Engineer: Which surface does the binder cover? The target is a UTRA domain-containing protein from an unclassified Pseudonocardia, possibly just one domain of it, and the design is a 93-residue minibinder.

Target sequence: MIESARGSSPLVLFSPICSSYGLRLTHIDEATTGIAIGPAEARRLGCAAGAPGLRVVHRFHDDTVGLFEVSDEIHPADRFTLSHRFDAAPDGADPPGTA

Starting binder: SYLRIHIIVIILVNGELVPFRVELLDDGSIVIEADVPISGDDTFTVRVRFRYETADRTIEKEIELELDVSDPEELEEQLNEAVREAIEELEEQ

Predicted structure:
């Protein structure tokens, strides 16, 4: 779990493999999808088959090799919250249109 | 609790990284297309690392494959088969 890990990885998005092979992480795509948890996954998770869940997929990219790592996660919806914070532009930035 | 699978694919030809594309399909299968120079005699090493995580434990496995690149579809089939087998082994534990 990203929150429970609290590691030096930025939400565990940095891959240690980058250092080993001289890769440079340029960006990570995150896709989150609502799912009904299938029977096999439900047995391993200890939840009801068909329970609501979140599938979180991360794709890690390097400028040279492209996509080199995929992480596929399944979380029961009642045990997981994906939270983000978006900071406003700093003072002195030119917003694209003053409302 | 959660389930997490990490797939890391590194393709080396004669010790050098080559470009490739990895796709995770909706059914959980992995498709790997490598942009390698085609030669009937070339072989290369693919390292695939799996990490299967739950709240209680983490199981890691790394597979190193030596593959013949003479047929890109055969490469893809071998990689996908190896990935499927490794996941099945981890899930049986």
């Amino acid at each position: 779990m990203i929150e429970s890990a609290r590691g030096s990885s930025p939400l565990v998005l940095f891959s240690p493999i980058c250092s080993s092979y001289g890769l440079r992480l340029t960006h990570i795509d995150e896709a989150t999808t609502g799912i009904a948890i299938g029977p096999a996954e439900a047995r391993r998770l200890g939840c009801a088959a068909g329970a609501p869940g979140l599938r979180v997929v991360h794709r890690f990219h390097d400028d040279t090799v492209g996509l080199f790592e995929v992480s596929d996660e399944i979380h029961p919806a009642d045990r997981f919250t994906l939270s983000h914070r978006f900071d406003a532009a700093p003072d002195g930035a030119d917003p694209p249109g003053t409302a | 609790s959660y389930l997490r699978i990490h797939i890391i694919v590194i393709i080396l030809v004669n010790g050098e990284l080559v470009p490739f594309r990895v796709e995770l399909l909706d059914d959980g299968s992995i498709v790997i297309e490598a942009d390698v120079p085609i030669s009937g005699d070339d072989t290369f090493t693919v390292r695939v690392r799996f990490r299967y995580e739950t709240a209680d434990r983490t199981i890691e496995k790394e597979i190193e494959l030596e593959l013949d690149v003479s047929d890109p579809e055969e490469l893809e089939e071998q990689l996908n088969e190896a990935v499927r087998e490794a996941i099945e082994e981890l899930e049986e534990q």

Analyst: It covers the edge of a sheet and the helices beside it. The binder's first strand forms backbone hydrogen bonds with target F68, V70, D72 and I74. Target E41, R44 and L45 lie at one end, and I17 and Y21 toward the other. All structures here are computed models, and the outcomes are predictions drawn from them, not measurements.

Engineer: What happens with S1->I and V22->A? Binder S1 grazes target L45, P76 and R79, while V22, in the second strand, rests against target L67 and V70.

Analyst: The pair is predicted to be harmless, and the starting sequence remains the working design, which changes only when a candidate improves on it. Isoleucine stays as peripheral as serine, and alanine only brushes target L67. Contacts gained elsewhere may offset the losses.

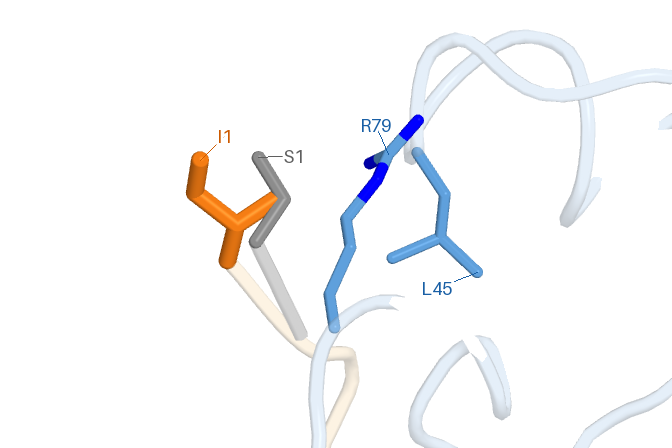
S1->I near target L45 and R79, with the old side chain gray, the new one orange and target residues blue. Throughout, dashed lines are the polar contacts of just the one model drawn; a bond that most other predictions lack is treated as absent in the text.

Engineer: What about R4->Y, I7->Y and E92->D? R4 forms a salt bridge with target E73, I7 pairs with target V70, and helical E92 has no lasting contact.

Analyst: Predicted affinity falls, and no reliable binding arrangement emerges. Losing the salt bridge or crowding the paired strand with rings could be responsible.

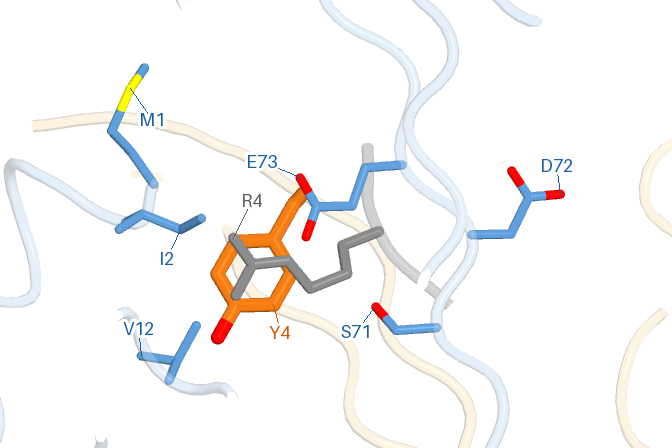
R4->Y overlaid on the earlier design's pose, with target M1, I2, V12, S71, D72 and E73.

Engineer: And L3->W with I5->R? L3 nestles against target E41, R44 and L45, and the two positions make backbone bonds to target I74 and D72, respectively.

Analyst: Predicted affinity holds steady. Tryptophan trades packing against target E41 for I74. Arginine forms a salt bridge with target D72 but approaches the positive target R55, so attraction and repulsion may cancel.

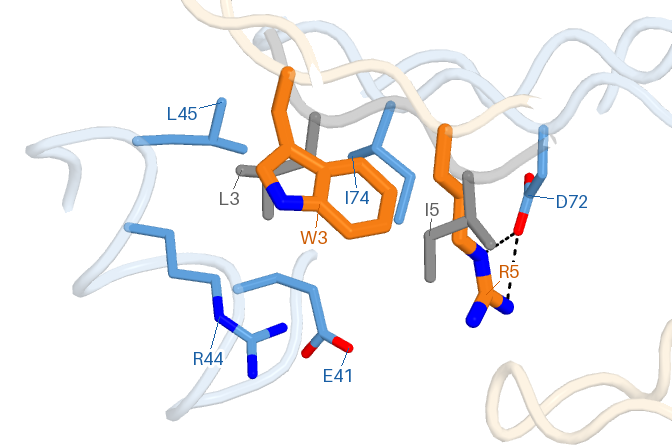
L3->W and I5->R with target E41, R44, L45, D72 and I74.

Engineer: How do V9->N, R47->Q and Y52->M fare? V9 pairs with target F68. In the fourth strand, R47 skims target Y21 and Y52 hydrogen-bonds to target R44.

Analyst: This candidate is predicted to bind worse, and its placement is too uncertain to read contacts. Asparagine suits strands less than valine and might weaken the pairing, though it isn't tested alone.

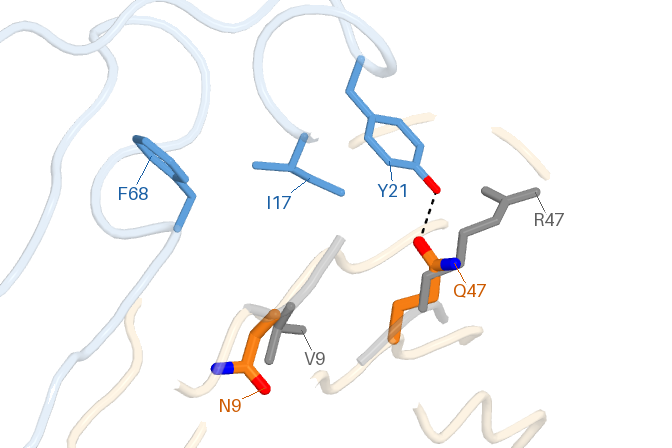
V9->N and R47->Q with target I17, Y21 and F68.

Engineer: Consider L3->T, L17->Q and L24->F. L3 lies against the target helix bearing R44, loop residue L17 meets target V65, and second-strand L24 covers target V57, V70 and D72.

Analyst: Together they are expected to reduce affinity, and the binder has no dependable modelled position. Two leucines turn polar and another becomes bulkier, any of which could spoil the packing.

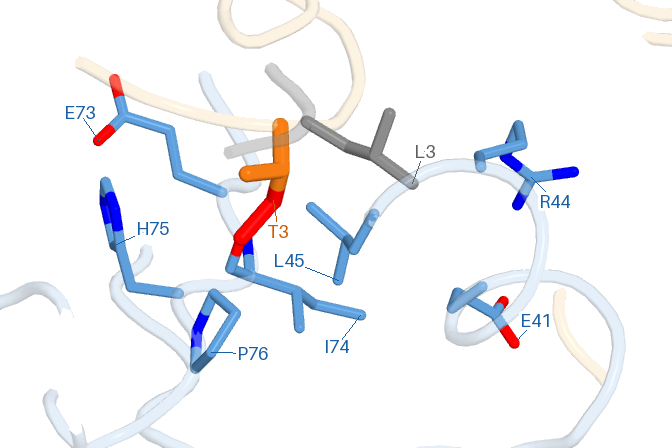
L3->T with target E41, R44, L45, E73, I74, H75 and P76.

Engineer: What of D26->G and E92->K? Loop residue D26 just reaches target R55, and E92 has no steady partner.

Analyst: Expected affinity is about the same. Glycine hardly meets target R55 and lysine finds no partner, so both seem too peripheral to matter.

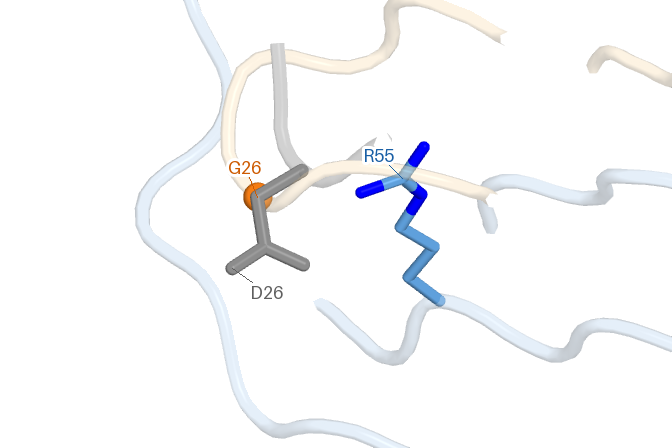
D26->G beside target R55.

Engineer: How about L3->I and I8->L in the first strand? L3 contacts target E41, R44 and L45, while I8 contacts target I17 and E69.

Analyst: Predicted affinity rises, and this becomes the working design. Binder I3 keeps the same partners, while L8 adds target C18 and F68. Leucine's shape may fill that largely nonpolar patch better, although either substitution could contribute.

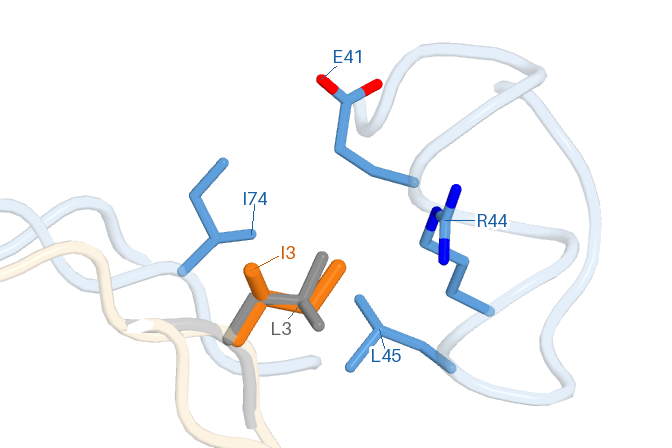
L3->I with target E41, R44, L45 and I74.

Engineer: And I7->V with R47->V? I7 pairs with target V70, and R47 now leans on target Y21 and hydrogen-bonds to it.

Analyst: The pair is predicted to be helpful, and both carry forward. V7 keeps the pairing, V47 meets target Y21 without the hydrogen bond, and binder V22 gains a backbone bond to target L67. Smaller, strand-friendly side chains may let the sheets settle together.

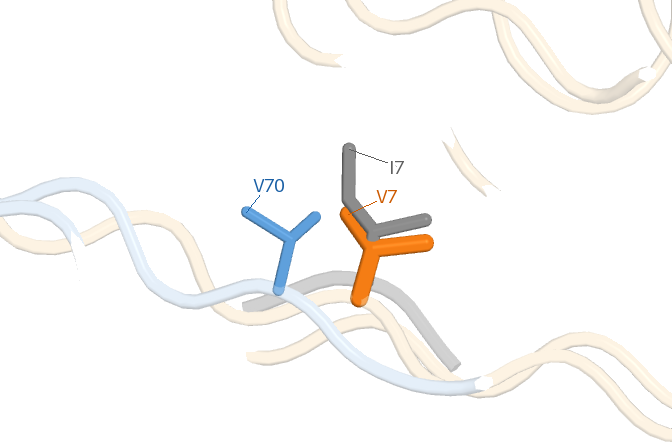
I7->V beside target V70.

Engineer: What comes of I5->L, H6->R and R49->Q? I5 pairs with target D72. H6 touches target P10, F14 and S71 and hydrogen-bonds to E69, while fourth-strand R49 lies over target F14 and I17.

Analyst: They are expected to enhance affinity, so all three join the working design. L5 keeps the backbone bond, R6 forms a salt bridge with target E69, and Q49 hydrogen-bonds to target S15. The new charge pair is a plausible contributor, but its share is unknown.

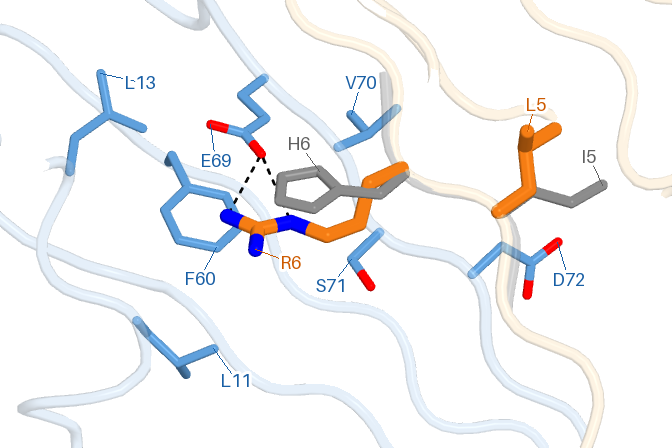
H6->R and I5->L with target L11, L13, F60, E69, V70, S71 and D72.

Engineer: Take L5->K and R21->Y. L5 pairs with target D72, and binder R21, in the second strand, rests on target L67.

Analyst: The combination is predicted to be harmful. Lysine keeps the backbone bond but gains no salt bridge, and tyrosine has no stable contact. Binder F20 and V22 lose their backbone bonds to target L67, suggesting that the second strand loosens.

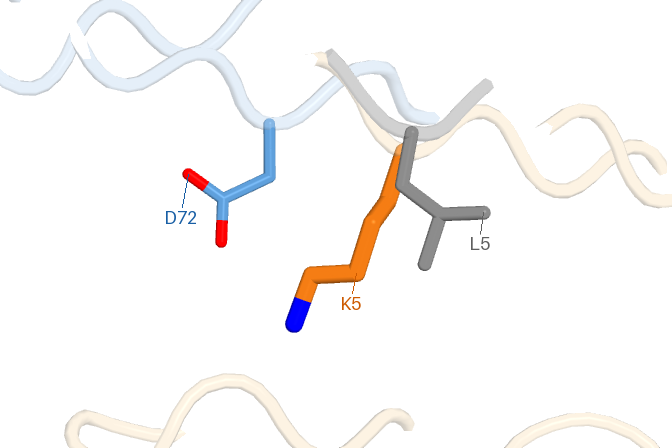
L5->K beside target D72.

Engineer: What about I3->M, L5->N and L12->I? In the first strand, I3 meets target E41, R44 and L45, L5 pairs with target D72, and L12 touches target Y21.

Analyst: Predicted affinity falls. All three keep their partners, while binder I10 loses target I17 and binder V47 picks up target Y21. These contacts offer no clear explanation.

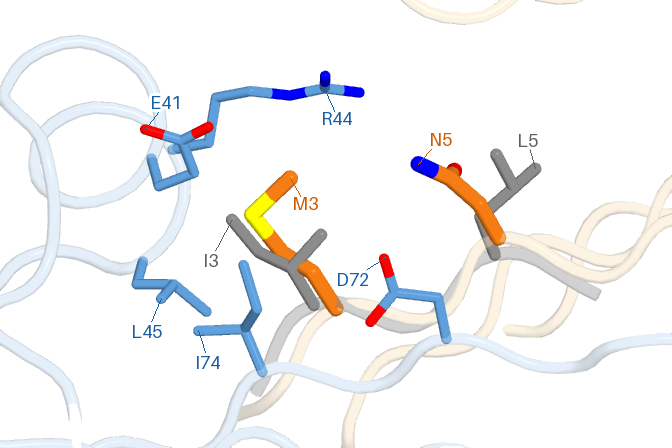
I3->M and L5->N with target E41, R44, L45, D72 and I74.

Engineer: And E91->V alone? This helix residue now only grazes target R44.

Analyst: The candidate is predicted to bind better and becomes the working design. Valine also just grazes target R44, while binder I30 gains target V70 and binder Y52 loses its hydrogen bond to target R44. The benefit may be indirect, through a shift in how the binder sits.

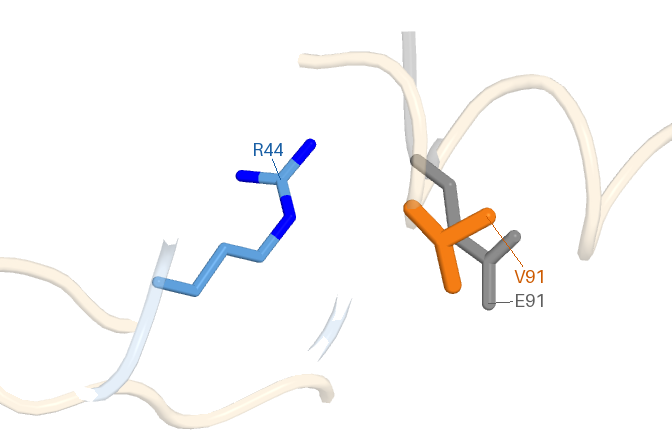
E91->V beside target R44.

Engineer: How do G28->A and V91->N compare? Third-strand G28 has a glancing contact with target R55, as V91 does with target R44.

Analyst: They are expected to reduce affinity. Alanine has no steady contact and asparagine remains marginal. Binder D26 gains a salt bridge to target R55, but I30 leaves target V70 and L24 loses its backbone bond to target R59, perhaps reflecting a poorer fit.

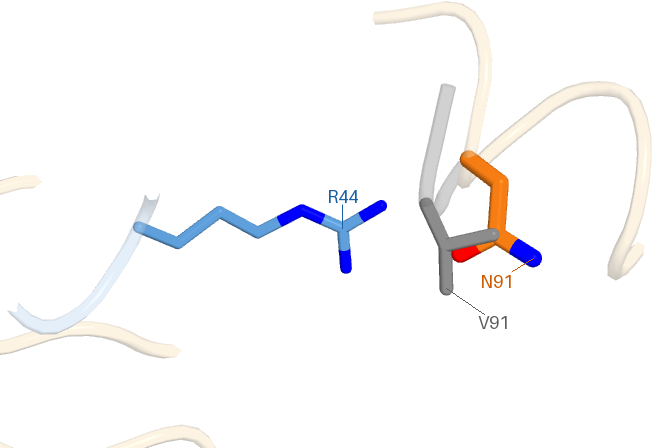
V91->N beside target R44.

Engineer: What happens with I30->H and Y52->M? Third-strand I30 presses against target V70, and Y52 now scarcely reaches target R44.

Analyst: Predicted affinity falls sharply. Histidine hardly contacts target V70, methionine stays marginal, and binder F20 and V22 lose their backbone bonds to target L67. A polar ring in a nonpolar spot may unsettle the neighboring strand, though methionine could share the blame.

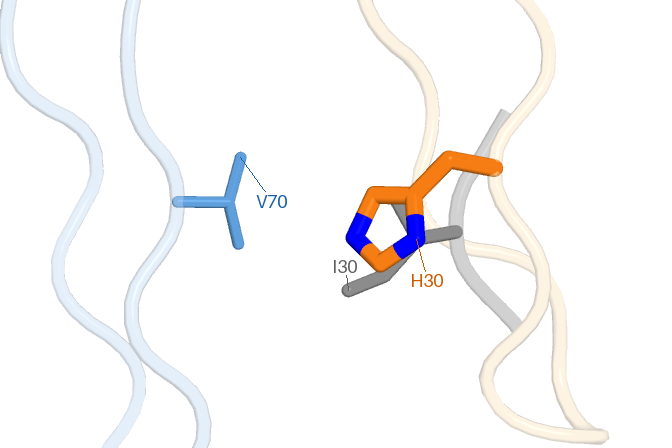
I30->H beside target V70.

Engineer: And Q49->M? Q49 currently touches target F14 and I17 and hydrogen-bonds to target S15.

Analyst: It is predicted to be harmless, and isn't kept. Methionine retains the packing without the hydrogen bond, suggesting that bond is dispensable.

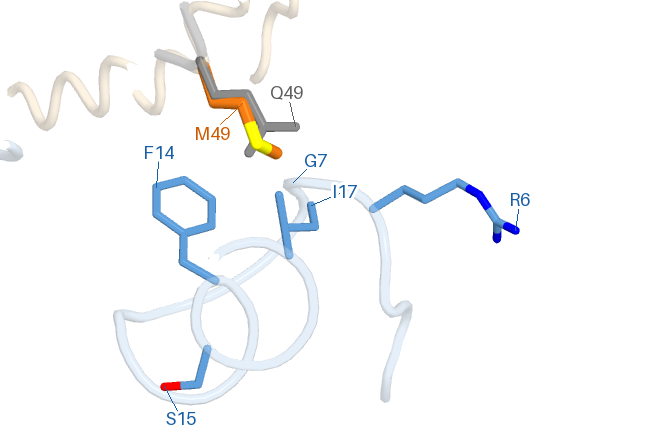
Q49->M with target R6, G7, F14, S15 and I17.

Engineer: What of L5->I, V91->R and E92->A? L5 pairs with target D72, V91 skims target R44, and E92 has no regular partner.

Analyst: Predicted binding is essentially unchanged. I5 keeps the pairing, R91 forms a salt bridge with target D72, and the A92 backbone bonds to target R44. The new polar contacts may only repay the cost of shedding water.

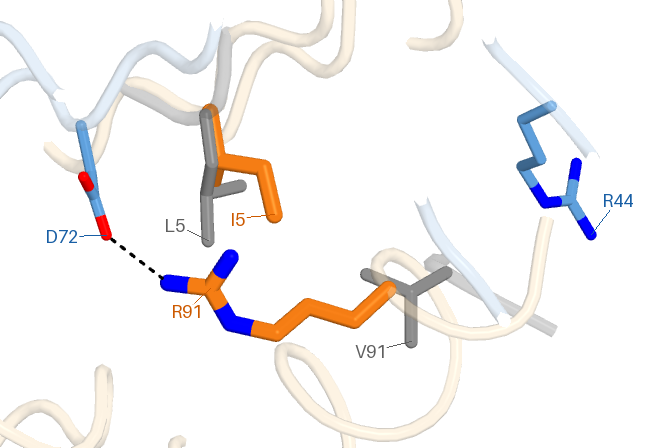
L5->I and V91->R with target R44 and D72.

Engineer: How does D26->R fare? D26 sits at the fringe of target R55.

Analyst: No change in affinity is expected. Arginine likewise barely reaches target R55, probably too little contact for the charge reversal to register.

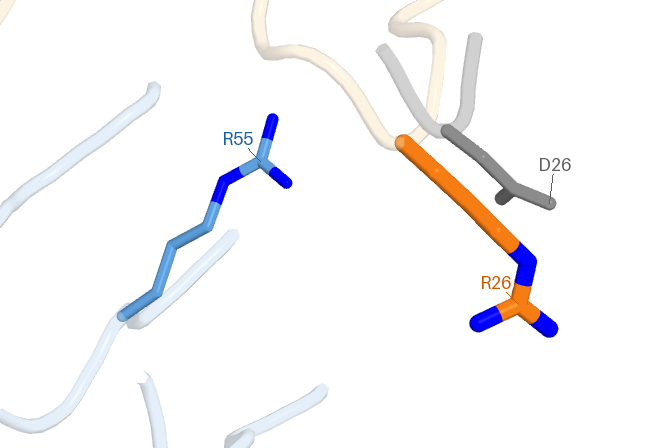
D26->R beside target R55.

Engineer: Consider L5->I with R51->A. L5 pairs with target D72, and fourth-strand R51 lies against target F14.

Analyst: This candidate is predicted to bind worse. I5 keeps the pairing, but alanine no longer reaches target F14. Binder I30 and Q49 also lose target V70 and I17, respectively. Shortening R51 seems the likelier cause, since L5->I appears in a neutral candidate too, but neither is isolated.

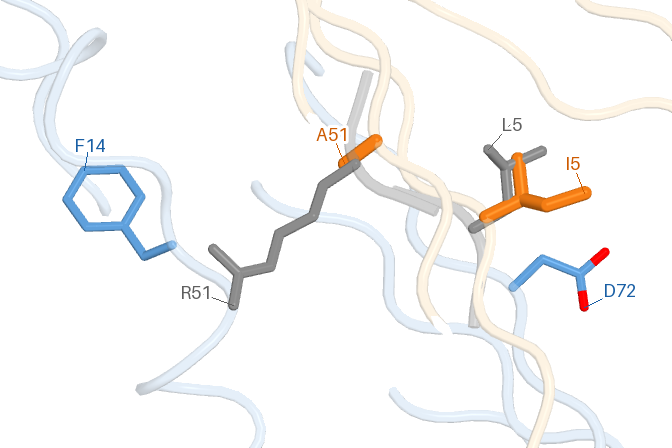
L5->I and R51->A with target F14 and D72.

Engineer: And V7->L with P19->S? V7 pairs with target V70, and loop residue P19 brushes target T64 and V65.

Analyst: They are predicted to be very harmful. Both keep their contacts, yet binder L24 loses its bond to target R59, and binder I30 and Q49 part from target V70 and I17. Extra bulk at position 7 or a floppier loop might shift the binder.

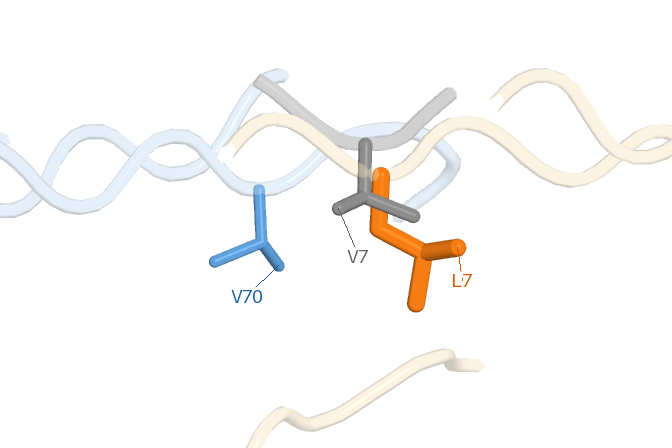
V7->L beside target V70.

Engineer: Which design comes out best overall?

Analyst: The working design carrying L3->I, I5->L, H6->R, I7->V, I8->L, R47->V, R49->Q and E91->V. It is predicted to bind far better than the start, with a confidently modelled interface.

Final binder: SYIRLRVLVIILVNGELVPFRVELLDDGSIVIEADVPISGDDTFTVVVQFRYETADRTIEKEIELELDVSDPEELEEQLNEAVREAIEELVEQ

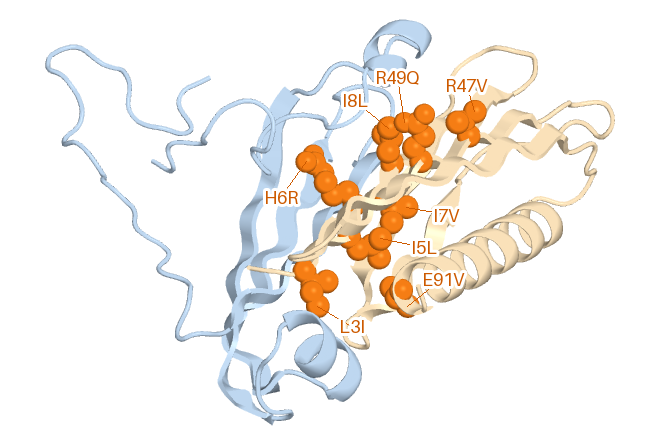
The whole final complex, with the target pale blue, the binder pale orange and side chains that differ from the start as orange spheres.

Engineer: So what does this target want from a binder?

Analyst: The predictions favor an extended sheet. Binder positions 3, 5, 7 and 9 pair with target I74, D72, V70 and F68, and carry aliphatic side chains, with compact valine at 7. Binder F20 and V22 add backbone bonds to target L67.

Around that frame, they favor leucine at 8 against target F14, I17, C18 and F68, isoleucine at 30 against target V70, and arginines at 4 and 6 opposite target E73 and E69. Long side chains at 49 and 51 cover target F14, and valine is preferred to glutamate at 91.

The predictions disfavor larger side chains at 7, polar ones at 9 or 30, and giving up the arginines at 21 or 51, though all those warnings come from combined substitutions. Extra salt bridges at the rim bring no evident predicted gain, so backbone pairing and nonpolar fit come first.